# Fitting antibody loops to a hydrophobic patch with a charged rim

This site on a DUF7041 domain-containing protein from Araneoidea poses a mixed chemical problem. Its helices expose aliphatic and aromatic side chains beside charged ones, so a binder has to cover the oily surface without burying charges that lack a partner. All structures and binding effects described here come from computation, and none has been measured.

Target sequence: MSEVGAVQIPVYNRSDPALWFIMCESTFKLAAPKPITESVTKFNYVVSHLPPEVASLVRDILMNPDATDPQNLCI

Starting antibody Fv: VH: EVQLVQSGAEVKKPGESLKISCKGSGYDEWNAAIGWVRQMPGKGLEWMGIIIPVKGLTRYSPSFQGQVTISADKSITTAYLQWSSLKASDTAMYYCARFMLLIGFDYWGQGTLVTVSS VL: DIVMTQTPLSSPVTLGQPASISCRSSQSLLHSDGVNALSWLQQRPGQPPRLLIYDASTRFSGVPDRFSGSGAGTDFTLKISRVEAEDVGVYYCMQTLQFPFTFGGGTKVEIK

The predicted pose of the binder on its target:
Amino acid sequence: MSEVGAVQIPVYNRSDPALWFIMCESTFKLAAPKPITESVTKFNYVVSHLPPEVASLVRDILMNPDATDPQNLCI
Amino acid sequence: EVQLVQSGAEVKKPGESLKISCKGSGYDEWNAAIGWVRQMPGKGLEWMGIIIPVKGLTRYSPSFQGQVTISADKSITTAYLQWSSLKASDTAMYYCARFMLLIGFDYWGQGTLVTVSS
Amino acid sequence: DIVMTQTPLSSPVTLGQPASISCRSSQSLLHSDGVNALSWLQQRPGQPPRLLIYDASTRFSGVPDRFSGSGAGTDFTLKISRVEAEDVGVYYCMQTLQFPFTFGGGTKVEIK
Repeated sequence: MSEVGAVQIPVYNRSDPALWFIMCESTFKLAAPKPITESVTKFNYVVSHLPPEVASLVRDILMNPDATDPQNLCI
Repeated sequence: EVQLVQSGAEVKKPGESLKISCKGSGYDEWNAAIGWVRQMPGKGLEWMGIIIPVKGLTRYSPSFQGQVTISADKSITTAYLQWSSLKASDTAMYYCARFMLLIGFDYWGQGTLVTVSS
Repeated sequence: DIVMTQTPLSSPVTLGQPASISCRSSQSLLHSDGVNALSWLQQRPGQPPRLLIYDASTRFSGVPDRFSGSGAGTDFTLKISRVEAEDVGVYYCMQTLQFPFTFGGGTKVEIK
């Protein structure tokens, strides 16, 4: 059980990636209680629902970023 | 219609700074990254780095780490490549290209010619 | 870093005849999802690169079917079944399996 069940990301489609992204966008537009419109939220949903082997490049950046934010020390 | 439109050609002197741009349109930025590619005169292609604009996260080629800065302004779907101090050896054509997960670099900008000479 | 080696450096071809371009990687490009992370790009004179083939053998949208890709692991081939005048340019292979992304040195296709 999870609130994620109201937003079901389509099973990824290696043979037609463009269609898969279109279906993801449609899923975000139909999300309840309101459409998912924020790009960070869409990105996070997709990355968290891809198999690890499919998302390996994205995960590489997320785990080992070259930070671009100038001289703002993290806590 | 996916488009990447780069800023115009630049003629600069060594030691000057420069920031060139790549504005994207016709796609949803949340699912795309932007890469930068150098082509020195008469030479092949070299990958410089990539940015995920929605997260502001970059990865540089080791050859370009510390030599340039890649950044983005997601509010206007624009990526940037910048130098703090240009060298004559920076004379090249610079391309941006959209990276789509599961596909690769599918759409390319028209290029920005940067000429650095005394 | 994965080194990408293309042969030949130049391929002069008679109009209407086939061309074949080889790309070899220093490591396997086979991704754990069963797909080879190898792209072919075309750069016509004075133009930016454009994507022809991704995943070693899948044609990108709008690419004529005279272009085909094959191969796996470390050895890949781009074929043009019947070369047309518009096919003149430099062809690059590129791996996107791991950072840093790397290109082959390019193969110039020209009409003789």

HC and LC mark the binder's heavy and light chains, each numbered sequentially rather than by an antibody convention. Each design is built from the current lead and ranked against it.

## The heavy-chain loops

The first design makes the replacement HC K55->E in CDR-H2. The starting antibody has no reliably modelled pose, so the partners of its residues are unknown. The result is a predicted loss. The variant cannot be placed either, leaving the cost of this charge reversal unexplained.

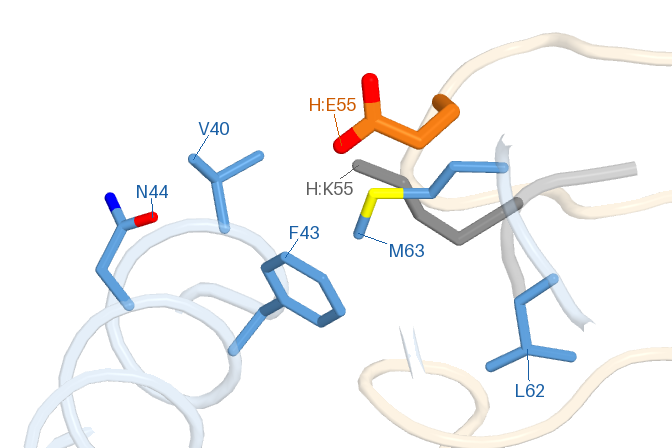
HC K55->E, with the old side chain in gray, the new one in orange, and target V40, F43, N44, L62 and M63 in blue. Each close-up shows one of several predicted models, with close polar atoms joined by dashes; the description keeps to bonds found in a majority of the models.

HC G56->A/F99->Y adds a methyl group in CDR-H2 and a hydroxyl in CDR-H3. The pair is predicted to be harmless but no help, and it is dropped. The pose stays uncertain.

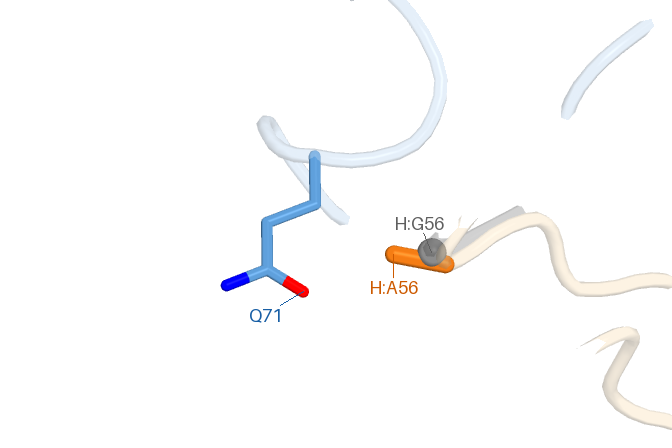
HC G56->A, shown with target Q71.

HC L57->W puts a large indole in place of a CDR-H2 leucine. This is computed to be unfavorable. Crowding is conceivable, but there is no dependable pose to check.

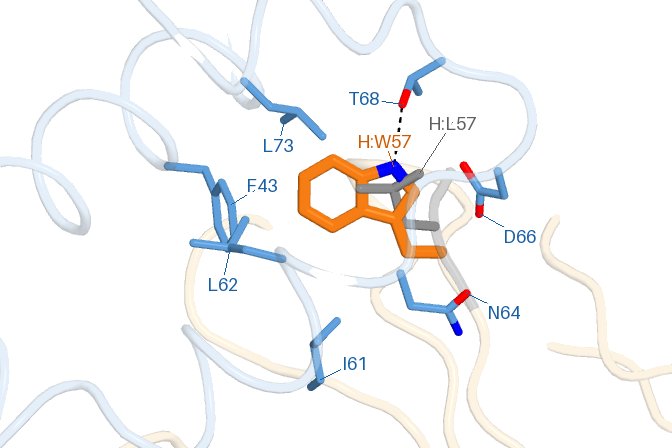
HC L57->W with target residues including F43, I61, L62 and N64.

HC L102->I, in CDR-H3, moves the side-chain branch closer to the backbone. The design is inferior by the score and still lacks a settled pose. The two residues are similarly hydrophobic, so shape or loop conformation may be responsible.

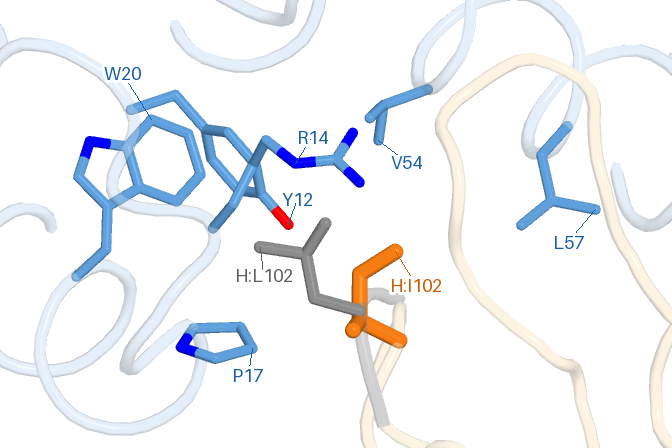
HC L102->I with target residues including Y12, R14, P17 and W20.

HC E29->A/L57->A removes an acid from CDR-H1 and shortens the CDR-H2 leucine. This brings a predicted gain and becomes the current lead, now with a credible pose. HC A29 has no consistent partner, while HC A57 grazes target I61, L62 and N72. Relief of crowding at position 57 would fit the tryptophan result, but losing the acid could matter as much.

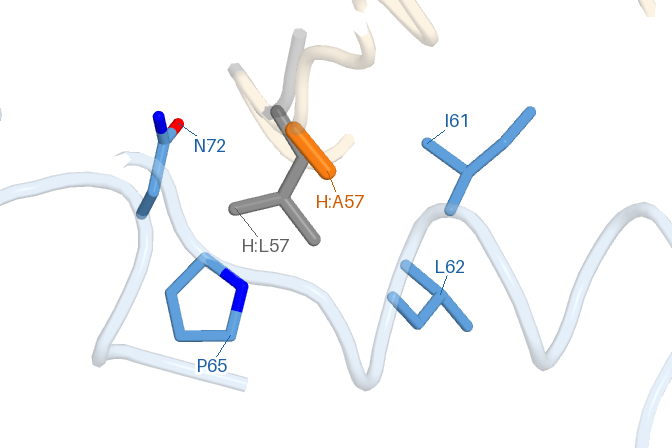
HC L57->A with target I61, L62, P65 and N72.

## CDR-H3 and CDR-L3

HC L101->Q/LC F101->M changes two hydrophobic residues, which rest against target V58 and L57 respectively. The predicted loss is large, and the pose becomes uncertain. A polar amide probably suits this oily helix poorly, and methionine may not reproduce the ring's packing, though the effects cannot be separated.

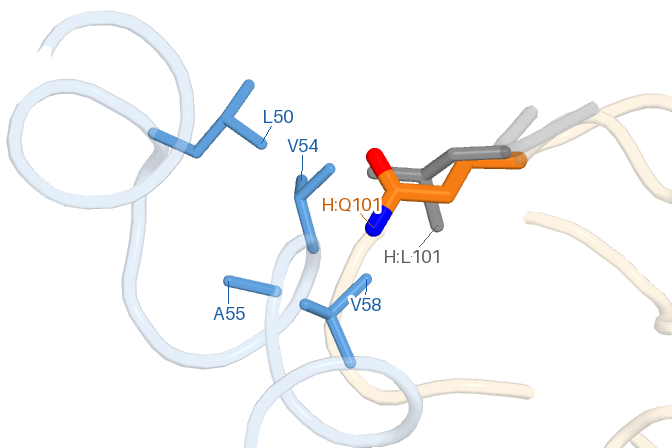
HC L101->Q, overlaid on the current lead's pose, with target L50, V54, A55 and V58.

HC L102->D/LC T96->K introduces two charges. The leucine lies against target Y12, R14 and P17, while the threonine only brushes target L57. The design is about level by the score, so the current lead stays. HC D102 hydrogen-bonds to target Y12 and forms a salt bridge with R14. Elsewhere, packing appears at target L50 and E53, but some is lost at I61 and P17. The polar bonds may roughly repay the lost hydrophobic contact.

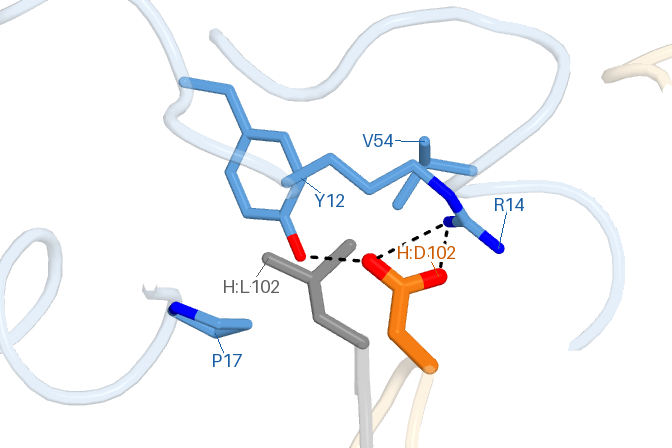
HC L102->D with target Y12, R14, P17 and V54.

## The CDR1 loops and their neighbors

HC W30->E replaces a tryptophan that hydrogen-bonds to target E25 and nestles among F28, S39, K42, F43 and V46. It is predicted to be harmful. No reliable pose remains, but glutamate presumably covers less of that surface and could be repelled by target E25.

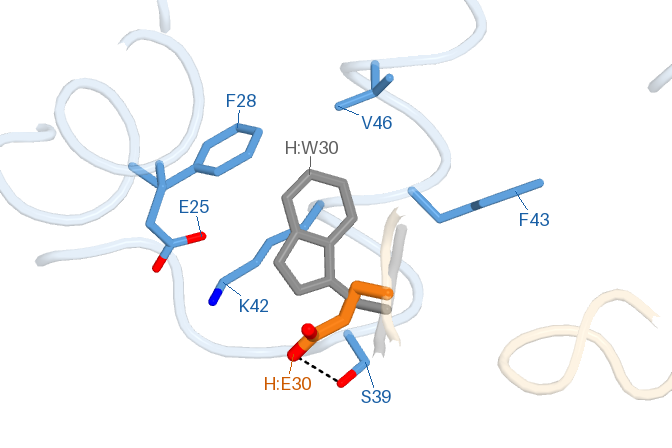
HC W30->E with target E25, F28, S39, K42, F43 and V46.

LC S32->T adds a methyl group to a serine in marginal contact with target E53. The computed effect is neutral, and the replacement is not kept. Threonine makes the same glancing contact, suggesting that the methyl finds little to do. HC K55 loses its contact with target I75, and LC H31 its hydrogen bond to target S56.

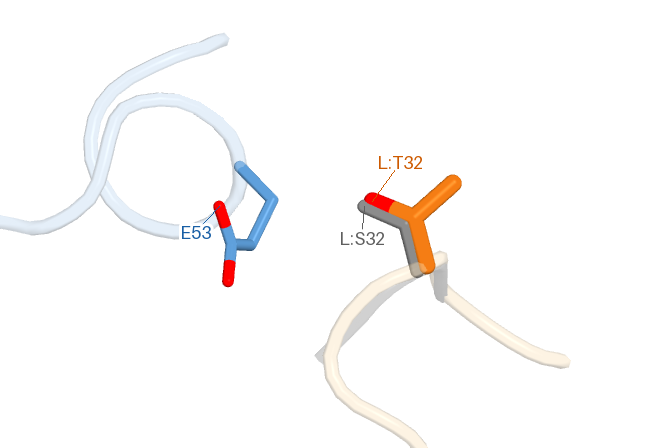
LC S32->T with target E53.

HC W30->V/L102->H alters both the tryptophan beside target F28 and F43 and the leucine on target Y12, R14 and P17. The combination is computed to be unfavorable and cannot be placed with confidence. Valine may be too small to stand in for the indole, although the histidine could also contribute.

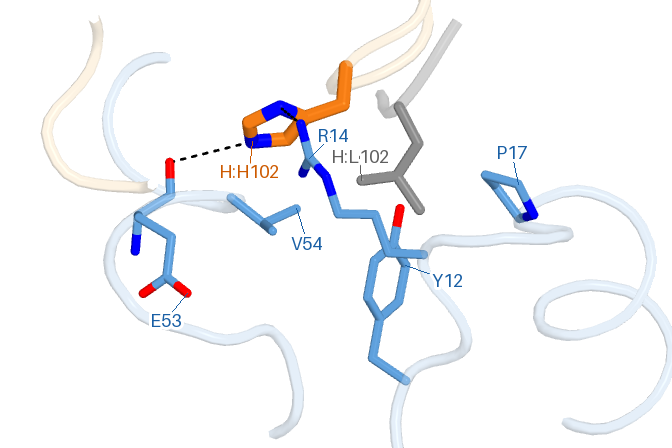
HC L102->H with target Y12, R14, P17, E53 and V54.

In CDR-H2, HC I50->N/T58->L replaces an isoleucine touching target I61 and a threonine hydrogen-bonded to target N72. This design is far inferior by the score, with no trustworthy pose. A plausible reading is that both positions become mismatched: an amide faces a hydrocarbon, and a hydrocarbon faces an amide.

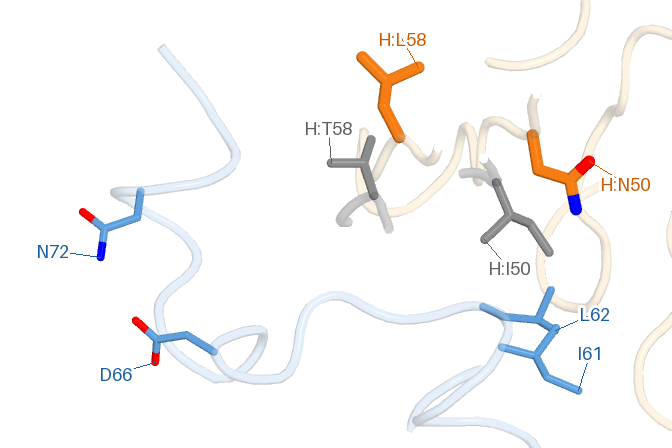
HC I50->N/T58->L with target I61, L62, D66 and N72.

HC W30->T/LC V35->D changes the same tryptophan along with a CDR-L1 valine that leans on target R14. A predicted loss follows, and the pose is unresolved. Aspartate might in principle pair with the arginine, but no net benefit appears. Every design lacking HC W30 falls behind, which suggests that the large ring matters, though only the glutamate variant tests this alone.

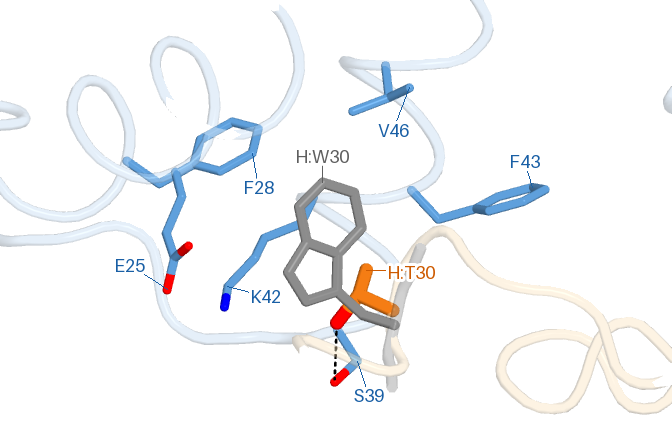
HC W30->T with target residues including E25, F28, F43 and V46.

## Along the target helix from E53 to I61

LC H31->T replaces a histidine that lies against target E53 and hydrogen-bonds to that residue's backbone and to target S56. The predicted gain is large, making this the current lead. Threonine keeps the E53 contact without either hydrogen bond. HC A57 settles onto target I61, HC L101 shifts from target V58 to L50 and V54, and HC K55 leaves target I75. The smaller residue may let the hydrophobic loops seat better, outweighing the lost bonds.

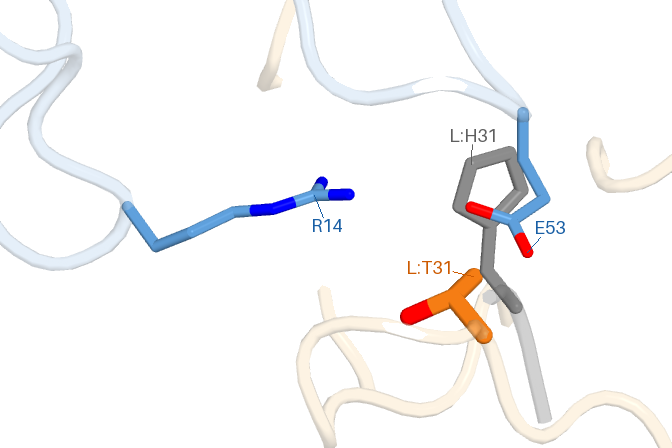
LC H31->T, with the previous binder overlaid on the new pose, alongside target R14 and E53.

HC A33->L enlarges a CDR-H1 residue with no persistent target contact. It is predicted to be helpful and is carried forward. The leucine only skims target F43 and I61, but HC I52 now meets target L62, and HC L101 regains target V58. The benefit may therefore be indirect, through bracing of neighboring loops.

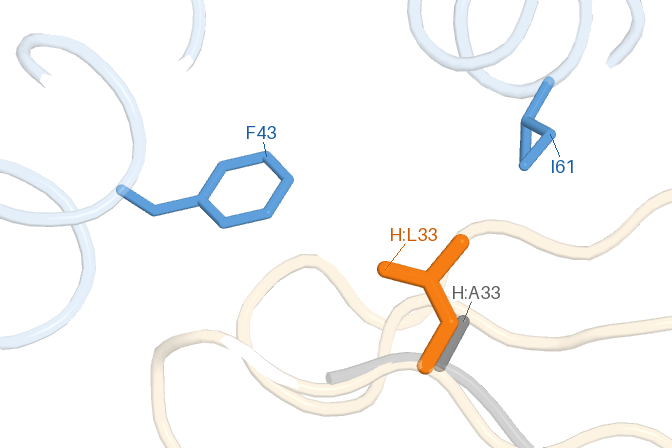
HC A33->L with target F43 and I61.

LC T31->R puts a long, positive side chain where threonine touches target E53. The replacement is computed to be unfavorable. Arginine contacts target E53 and V54 without forming a salt bridge, and HC L102 picks up target F21. However, LC D33 loses its hydrogen bond and packing with target Y12 and its salt bridge with R14. As with histidine, bulk here seems to compromise contacts elsewhere.

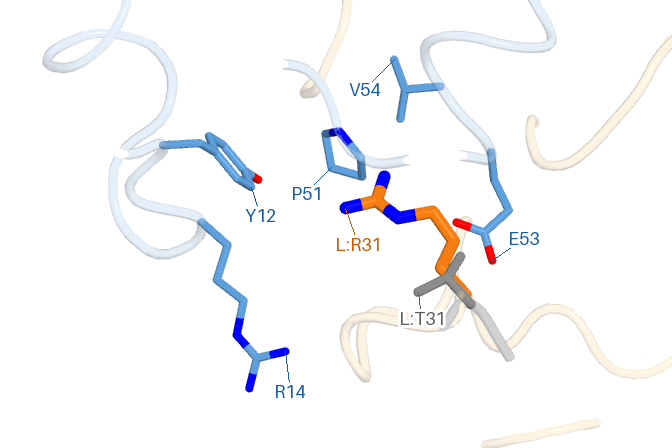
LC T31->R with target Y12, R14, P51, E53 and V54.

## The whole interface

The best design carries HC E29->A/A33->L/L57->A and LC H31->T. It is far superior to the start by the score, and its interface is modelled with confidence.

Final sequence: VH: EVQLVQSGAEVKKPGESLKISCKGSGYDAWNALIGWVRQMPGKGLEWMGIIIPVKGATRYSPSFQGQVTISADKSITTAYLQWSSLKASDTAMYYCARFMLLIGFDYWGQGTLVTVSS VL: DIVMTQTPLSSPVTLGQPASISCRSSQSLLTSDGVNALSWLQQRPGQPPRLLIYDASTRFSGVPDRFSGSGAGTDFTLKISRVEAEDVGVYYCMQTLQFPFTFGGGTKVEIK

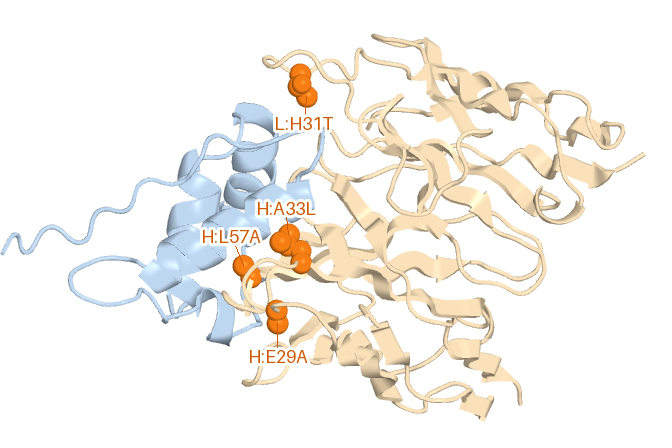
The final complex, with the target in pale blue, the binder in pale orange, and side chains that differ from the start as orange spheres.

The predictions favor a broad hydrophobic center. That means a large aromatic at HC 30 against target F28 and F43, aliphatic residues at HC 50, 52 and 101 along target L50 to L62, and phenylalanines at LC 99 and 101 on target L57. Leucine at HC 33 appears to support this packing. HC 102 suits leucine better than isoleucine, although aspartate is tolerated in one paired design.

At the rim, the model pairs LC D33 and D55 with target R14, and HC R59 with target D60, while HC K55 hydrogen-bonds to target N44. The predictions also favor compact threonine at LC 31 and, tested together, alanines at HC 29 and 57. They disfavor bulk at LC 31 or HC 57, an acid at HC 55, shrinking HC W30, and designs that put polar amides at HC 50 or 101.